# Side-chain replacements in a minibinder against an SprT-like protein

The target was the SprT-like domain-containing protein from Bacillota.

Target sequence: MKKVNVLGTTYTVKERNEKSDSKLKECEGYCDPTIKVCVVDDMKDAEKNFSSKDDLNKFKKKVTRHELIHAFLYESGLGENSWAWNEEIVDWLAYQFPKLAQAFKEAGCFE

Starting binder sequence: MTPDEKADAFAELLTALFEQAGVSGAREIGELQALTFKAYRREGLEPEEASMSALERLGELMLAGDPEGFRRLLEYYRRLIN

Modelled complex:
């Protein structure tokens, strides 16, 4: 369980599974901004579907970024029903963010 | 919120994400996204398309490793949009 500052609001990030959280039957994670929680599937039942533990962990981290991006959208006033609450945009950002951040750091664009 | 206000809010979101990742220039990243979005909106793109296209272009610029090119384009869009 981790705490993350989302634009001044503290969210709790939890790992659960389908047995303890039935919402995970239909998704790998979700964000509930009404209670300031992001839930990510622990992926223990899917471990054999990944070629390595590192691949599993990378996927779990991506899902975590995906759900936190939803939290950031909500706290910025771009909740559900806004054009920015769009799974394609959120997922693109979740996948690309680590390499974009690294590239900008390496380039020294603004010192 | 107006479309321009939503674009500014999304820019603040990007700024916060990159700032929390320790990226210098996070504010400029967010600003370029908002300005590019507004330029595409003026060209007639619907909000979802304008947003995704602006993100893809931003990603390309960030991966190019060209700080002067990034800064020059940002200054260009600042003048274009005002």
């Amino acid at each position: 369980m981790k705490k993350v500052n989302v634009l001044g609001t503290t969210y709790t990030v939890k790992e659960r599974n389908e047995k303890s959280d039935s919402k995970l039957k239909e998704c790998e994670g979700y964000c509930d901004p009404t209670i300031k929680v992001c839930v990510v599937d622990d992926m223990k039942d899917a471990e054999k579907n990944f070629s390595s533990k590192d691949d599993l962990n990378k996927f779990k981290k991506k899902v975590t970024r995906h759900e936190l991006i939803h939290a950031f959208l909500y706290e910025s006033g771009l909740g559900e029903n806004s054009w920015a609450w769009n799974e394609e945009i959120v997922d693109w950002l979740a996948y690309q963010f680590p390499k974009l951040a690294q590239a900008f750091k390496e380039a020294g664009c603004f010192e | 919120m107006t479309p321009d206000e939503k674009a500014d809010a999304f820019a603040e979101l990007l700024t916060a994400l990159f700032e929390q990742a320790g990226v210098s220039g996070a504010r400029e990243i967010g600003e370029l996204q908002a300005l590019t979005f507004k330029a595409y909106r003026r060209e007639g793109l619907e909000p979802e398309e304008a947003s995704m296209s602006a993100l893809e272009r931003l990603g390309e610029l960030m991966l190019a490793g060209d700080p002067e090119g990034f800064r020059r384009l940002l200054e260009y869009y600042r003048r274009l949009i005002n």

All structures, and every verdict on whether a replacement helped binding, were computed rather than measured.

## Ser51Trp

Ser51, in the binder's third helix, lay against Trp83 in a target loop. With tryptophan introduced here, binding was predicted to weaken sharply. The variant could not be placed reliably on the target, perhaps because a space that suited serine had no room for a double ring.

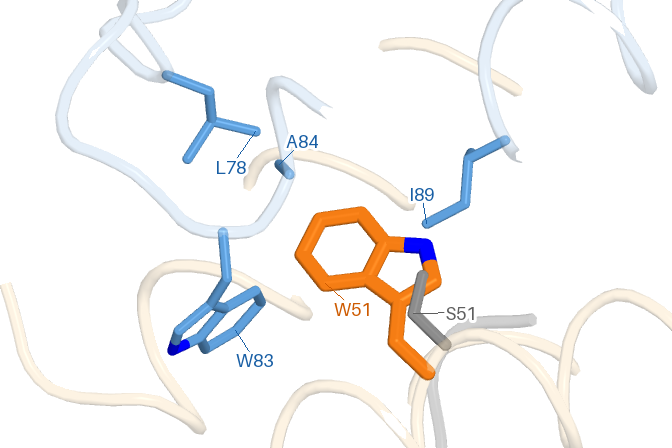
Ser51Trp near target Leu78, Trp83, Ala84 and Ile89, with the old side chain gray, the new one orange and target residues blue. These views use one predicted model apiece and draw its polar contacts as dashes; the text counts only contacts that most of the models share.

## Arg71Val

In the binder's fourth helix, Arg71 touched target Phe110 and hydrogen-bonded to the backbone of target Cys109. Predicted affinity after Arg71Val stood about level with that of the starting design, which was retained. Valine lost the hydrogen bond but still met Phe110, suggesting that the bond contributed little.

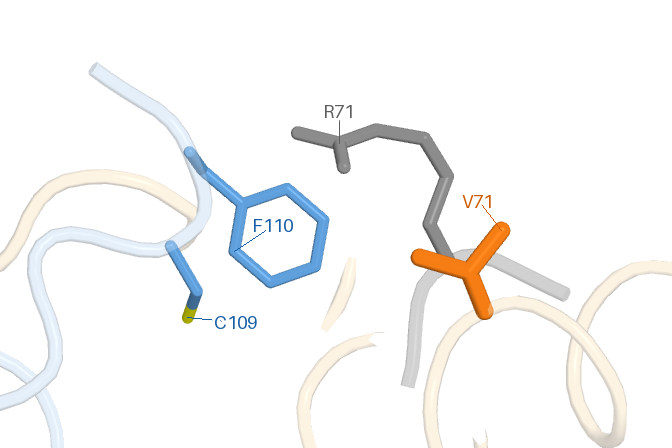
Arg71Val beside target Cys109 and Phe110.

## Gly59Leu

Gly59, in the binder's third helix, only grazed target Trp92 and Leu100. On this prediction, Gly59Leu would make binding much weaker. No dependable model of the complex emerged. Glycine's lack of a side chain may be what lets this helix sit close to the target.

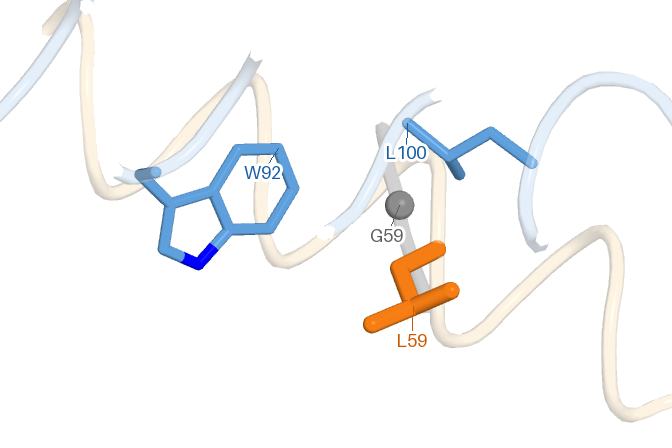
Gly59Leu with target Trp92 and Leu100.

## Leu13Ala

Leu13, in the binder's first helix, rested on target Phe72 and Leu73. The Leu13Ala variant was predicted to bind far more strongly and became the best design so far.

Alanine kept both partners. Nearby, binder Ala9 gained a contact and a backbone hydrogen bond with target Ser76, while binder Ala16 reached target Leu7. The smaller side chain probably let the helix settle more snugly.

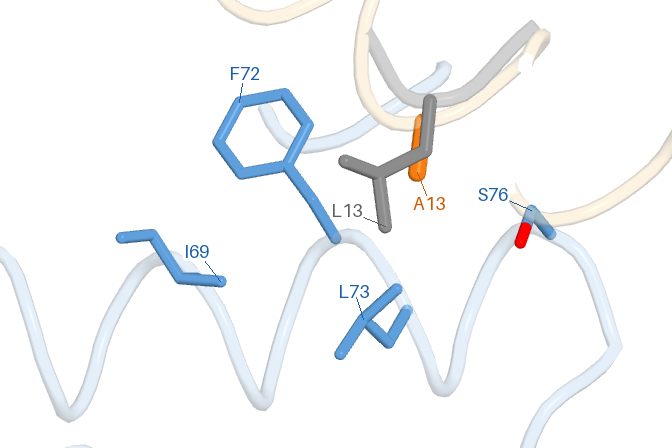
Leu13Ala among target Ile69, Phe72, Leu73 and Ser76.

## Val23Ala

From a binder loop, Val23 nestled against target Ala101, Phe104 and Lys105. With alanine in its place, modelled binding fell far below that of the Leu13Ala design. Alanine only brushed Ala101 and Phe104, and binder Ser24 lost touch with target Phe110. A lone methyl group apparently left the site underfilled.

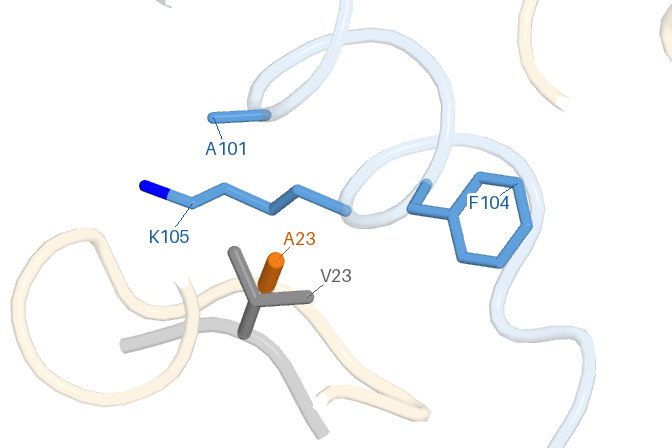
Val23Ala facing target Ala101, Phe104 and Lys105.

## Phe18Leu

Phe18, in the binder's first helix, spanned target Phe97, Leu100 and Ala101. Computed affinity after Phe18Leu stood far below that of the best design so far.

Leucine held only Phe97, so the ring's reach seems to matter. Elsewhere, binder Met62 picked up target Ala103, but some contacts with target Trp83, Trp92 and Lys99 disappeared.

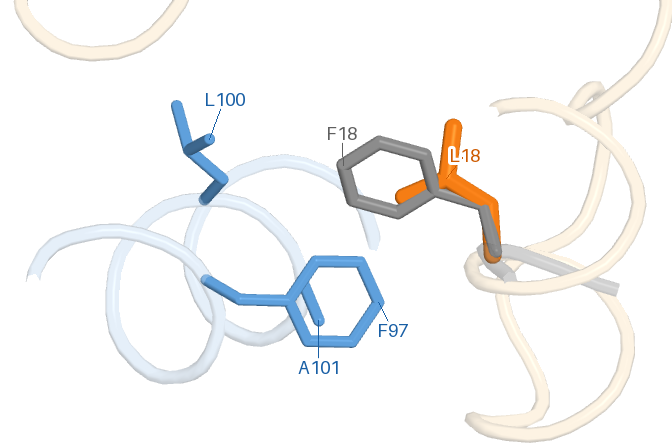
Phe18Leu with target Phe97, Leu100 and Ala101.

## Val23Phe

This replacement put an aromatic ring where binder Val23 met target Ala101, Phe104 and Lys105. According to the prediction, it would make binding much weaker. The binder had no convincing position on the target. Taken with the alanine result, this suggested a site closely matched to valine's size.

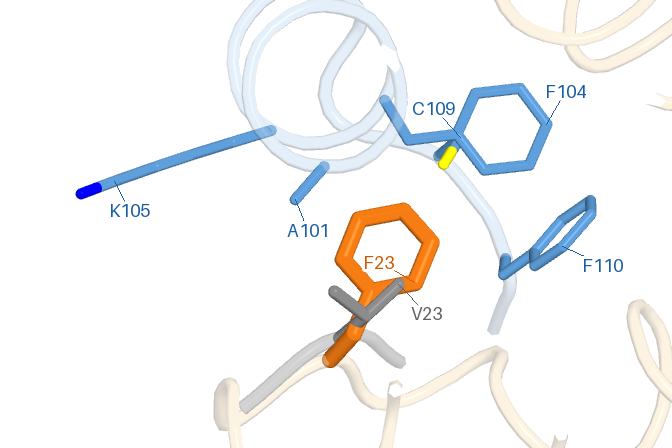
Val23Phe among target Ala101, Phe104, Lys105, Cys109 and Phe110.

## Gly59Ile

Isoleucine replaced binder Gly59, which made only glancing contact with target Trp92 and Leu100. The variant was predicted to bind far less strongly. As with leucine, its placement was uncertain, consistent with too little space for a bulky side chain, even among hydrophobic neighbors.

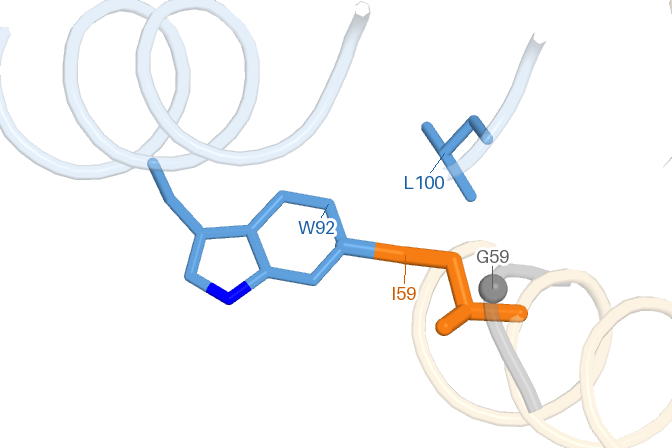
Gly59Ile beside target Trp92 and Leu100.

## Phe37Met

Phe37, in the binder's second helix, leaned on target Trp83. When methionine was introduced, predicted binding weakened greatly. Methionine still touched Trp83, so the contacts did not explain the loss.

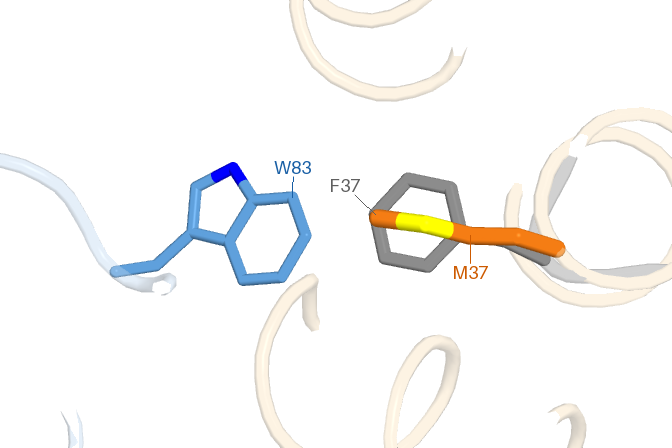
Phe37Met next to target Trp83.

## Met62Trp

Met62, in the binder's third helix, lay across target Leu100 and Phe104. Expected affinity after Met62Trp stood far below that of the best design so far. No trustworthy bound arrangement was found. Rigid tryptophan may have been too large for a gap that flexible methionine could fit.

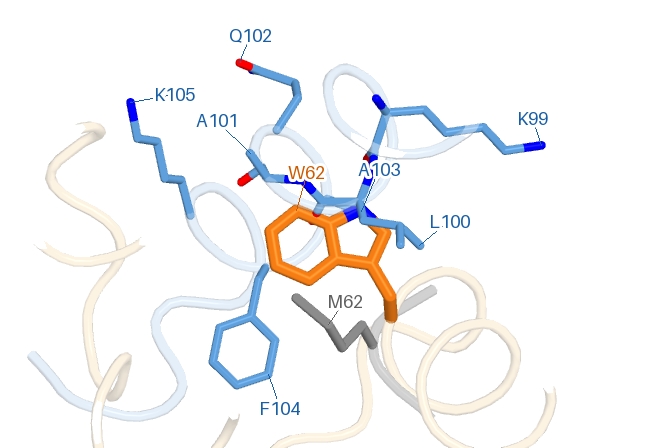
Met62Trp laid onto the earlier design's pose, with target residues Lys99 through Lys105.

## Leu17Met

Leu17, in the binder's first helix, contacted target Ile69, Phe72 and Phe97. On this prediction, Leu17Met would make binding stronger, and it joined Leu13Ala in the best design so far.

Methionine touched the same residues, leaving the gain without an obvious cause. Its longer, unbranched chain may have adapted better to this hydrophobic patch.

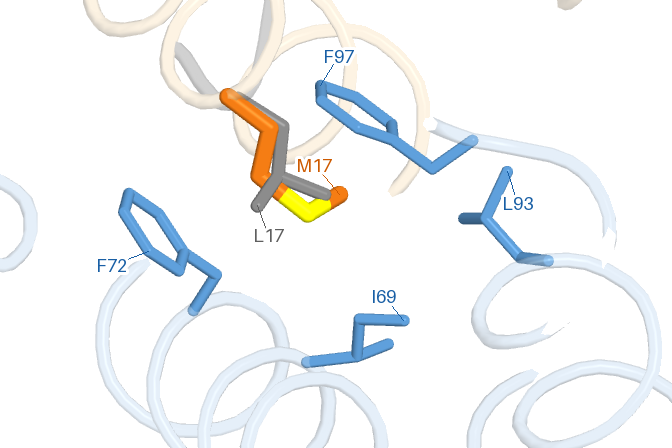
Leu17Met among target Ile69, Phe72, Leu93 and Phe97.

## Phe10Met

Phe10, also in the binder's first helix, sat among target Leu73, Leu78, Ala84 and Ile89. The Phe10Met variant was expected to bind less strongly than the best design so far.

Methionine kept both leucines and touched target Trp83, but lost Ala84 and Ile89. A new contact between binder Glu12 and target Leu7 evidently did not compensate. The broad ring probably filled this hollow better.

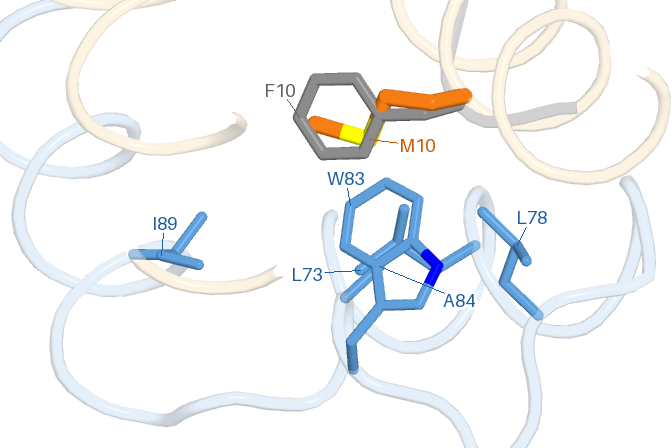
Phe10Met with target Leu73, Leu78, Trp83, Ala84 and Ile89.

## Phe18Ala

This replacement removed the ring with which binder Phe18 covered target Phe97, Leu100 and Ala101. With alanine there, computed binding weakened steeply.

Alanine scarcely reached Phe97. Other contacts shifted: binder Leu14 lost target Leu93 and binder Val23 lost target Lys105, although binder Ile29 and Leu55 found new partners. Like leucine, alanine appeared too small to cover the patch.

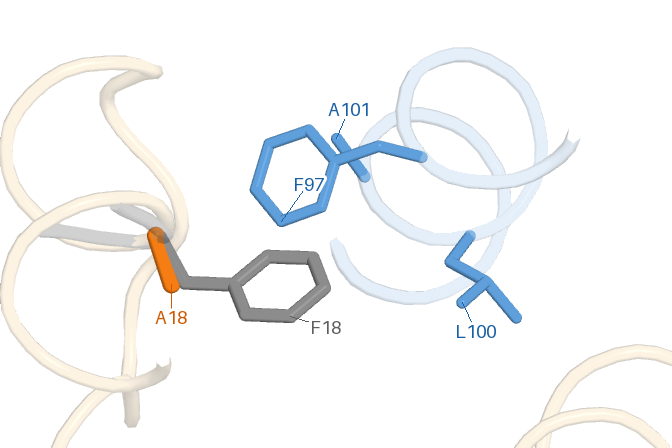
Phe18Ala facing target Phe97, Leu100 and Ala101.

## Lys6Gln

Lys6, early in the binder's first helix, ran alongside target Leu78 and Trp83. Predicted affinity after Lys6Gln stood above that of the best design so far, and the replacement was carried forward.

Glutamine kept those contacts, added target Ser82, and hydrogen-bonded to both the backbone and side chain of Trp83. The backbone of binder Pro3 also gained a hydrogen bond to Trp83. An amide can both donate and accept hydrogen bonds, which likely suited this loop.

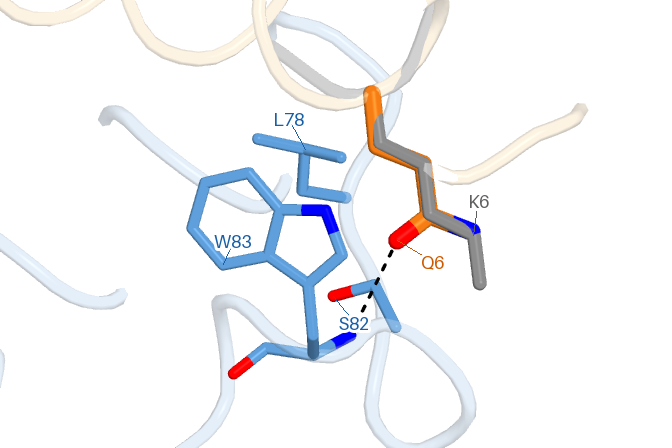
Lys6Gln beside target Leu78, Ser82 and Trp83.

## Gln6Ile

Isoleucine then replaced the binder's new Gln6, which touched target Leu78 and Ser82 and hydrogen-bonded to target Trp83. By this calculation, Gln6Ile would make binding much weaker, so glutamine stayed.

Isoleucine met only Leu78 and Trp83. The hydrogen bonds vanished, including that from binder Pro3, and binder Phe10 lost target Trp83 and Ala84. As lysine had suggested, packing alone seemed a poor substitute for well-placed hydrogen bonds here.

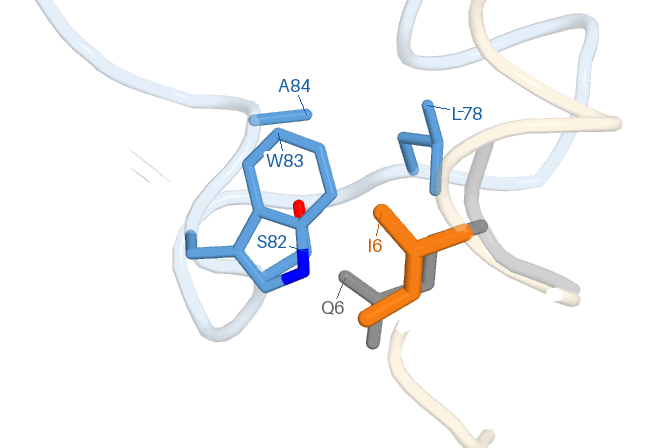
Gln6Ile with target Leu78, Ser82, Trp83 and Ala84.

## Arg71Lys

Binder Arg71, still resting on target Phe110 and hydrogen-bonded to the backbone of target Cys109, was exchanged for lysine. The variant was predicted to bind about as strongly, and arginine was retained. Lysine preserved both interactions and the charge, though valine's similar result implied that neither charge nor hydrogen bond was essential.

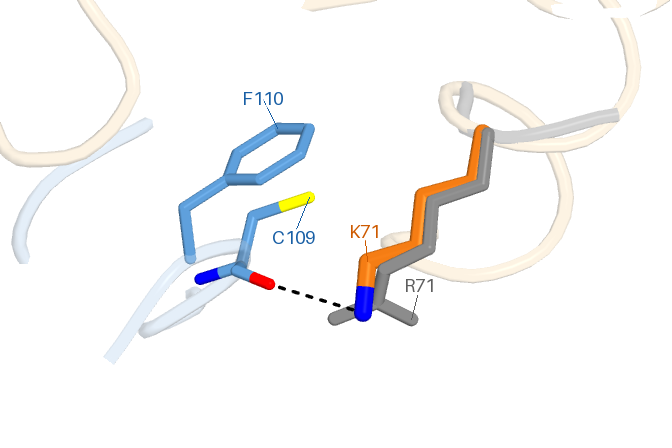
Arg71Lys near target Cys109 and Phe110.

## The design with Lys6Gln, Leu13Ala and Leu17Met

The best design overall carried these three replacements, all in the first helix. It was predicted to bind far better than the start, and its interface was modelled with confidence.

Final binder sequence: MTPDEQADAFAEALTAMFEQAGVSGAREIGELQALTFKAYRREGLEPEEASMSALERLGELMLAGDPEGFRRLLEYYRRLIN

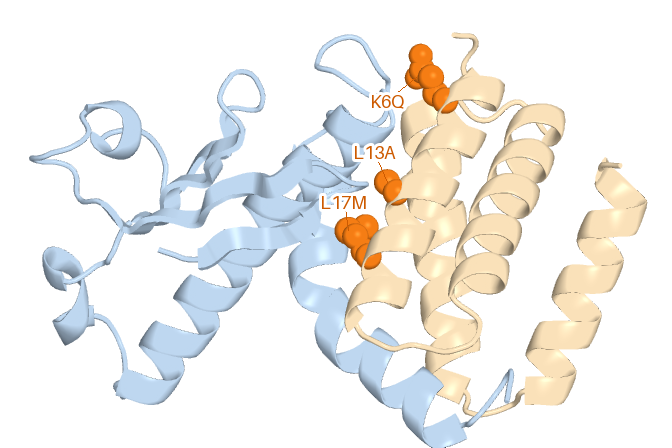
The whole final complex, with the target pale blue, the binder pale orange and the side chains that differ from the start as orange spheres.

## What this target wants from a binder

The predictions favor a first helix that fits closely along the target's hydrophobic face. That means small alanine at binder position 13, against target Phe72 and Leu73, flexible methionine at 17, and phenylalanine at 10 and 18. Around target Trp83, they favor a hydrogen-bonding glutamine at binder position 6 and phenylalanine over methionine at 37.

Elsewhere, size appears decisive. Binder position 23 did best with valine, between the extremes of alanine and phenylalanine, whereas position 71 tolerated arginine, lysine or valine. The predictions argue against trimming the phenylalanines at 10, 18 and 37, giving up the amide at 6, or forcing bulkier side chains into the places held by binder Ser51, Gly59 and Met62.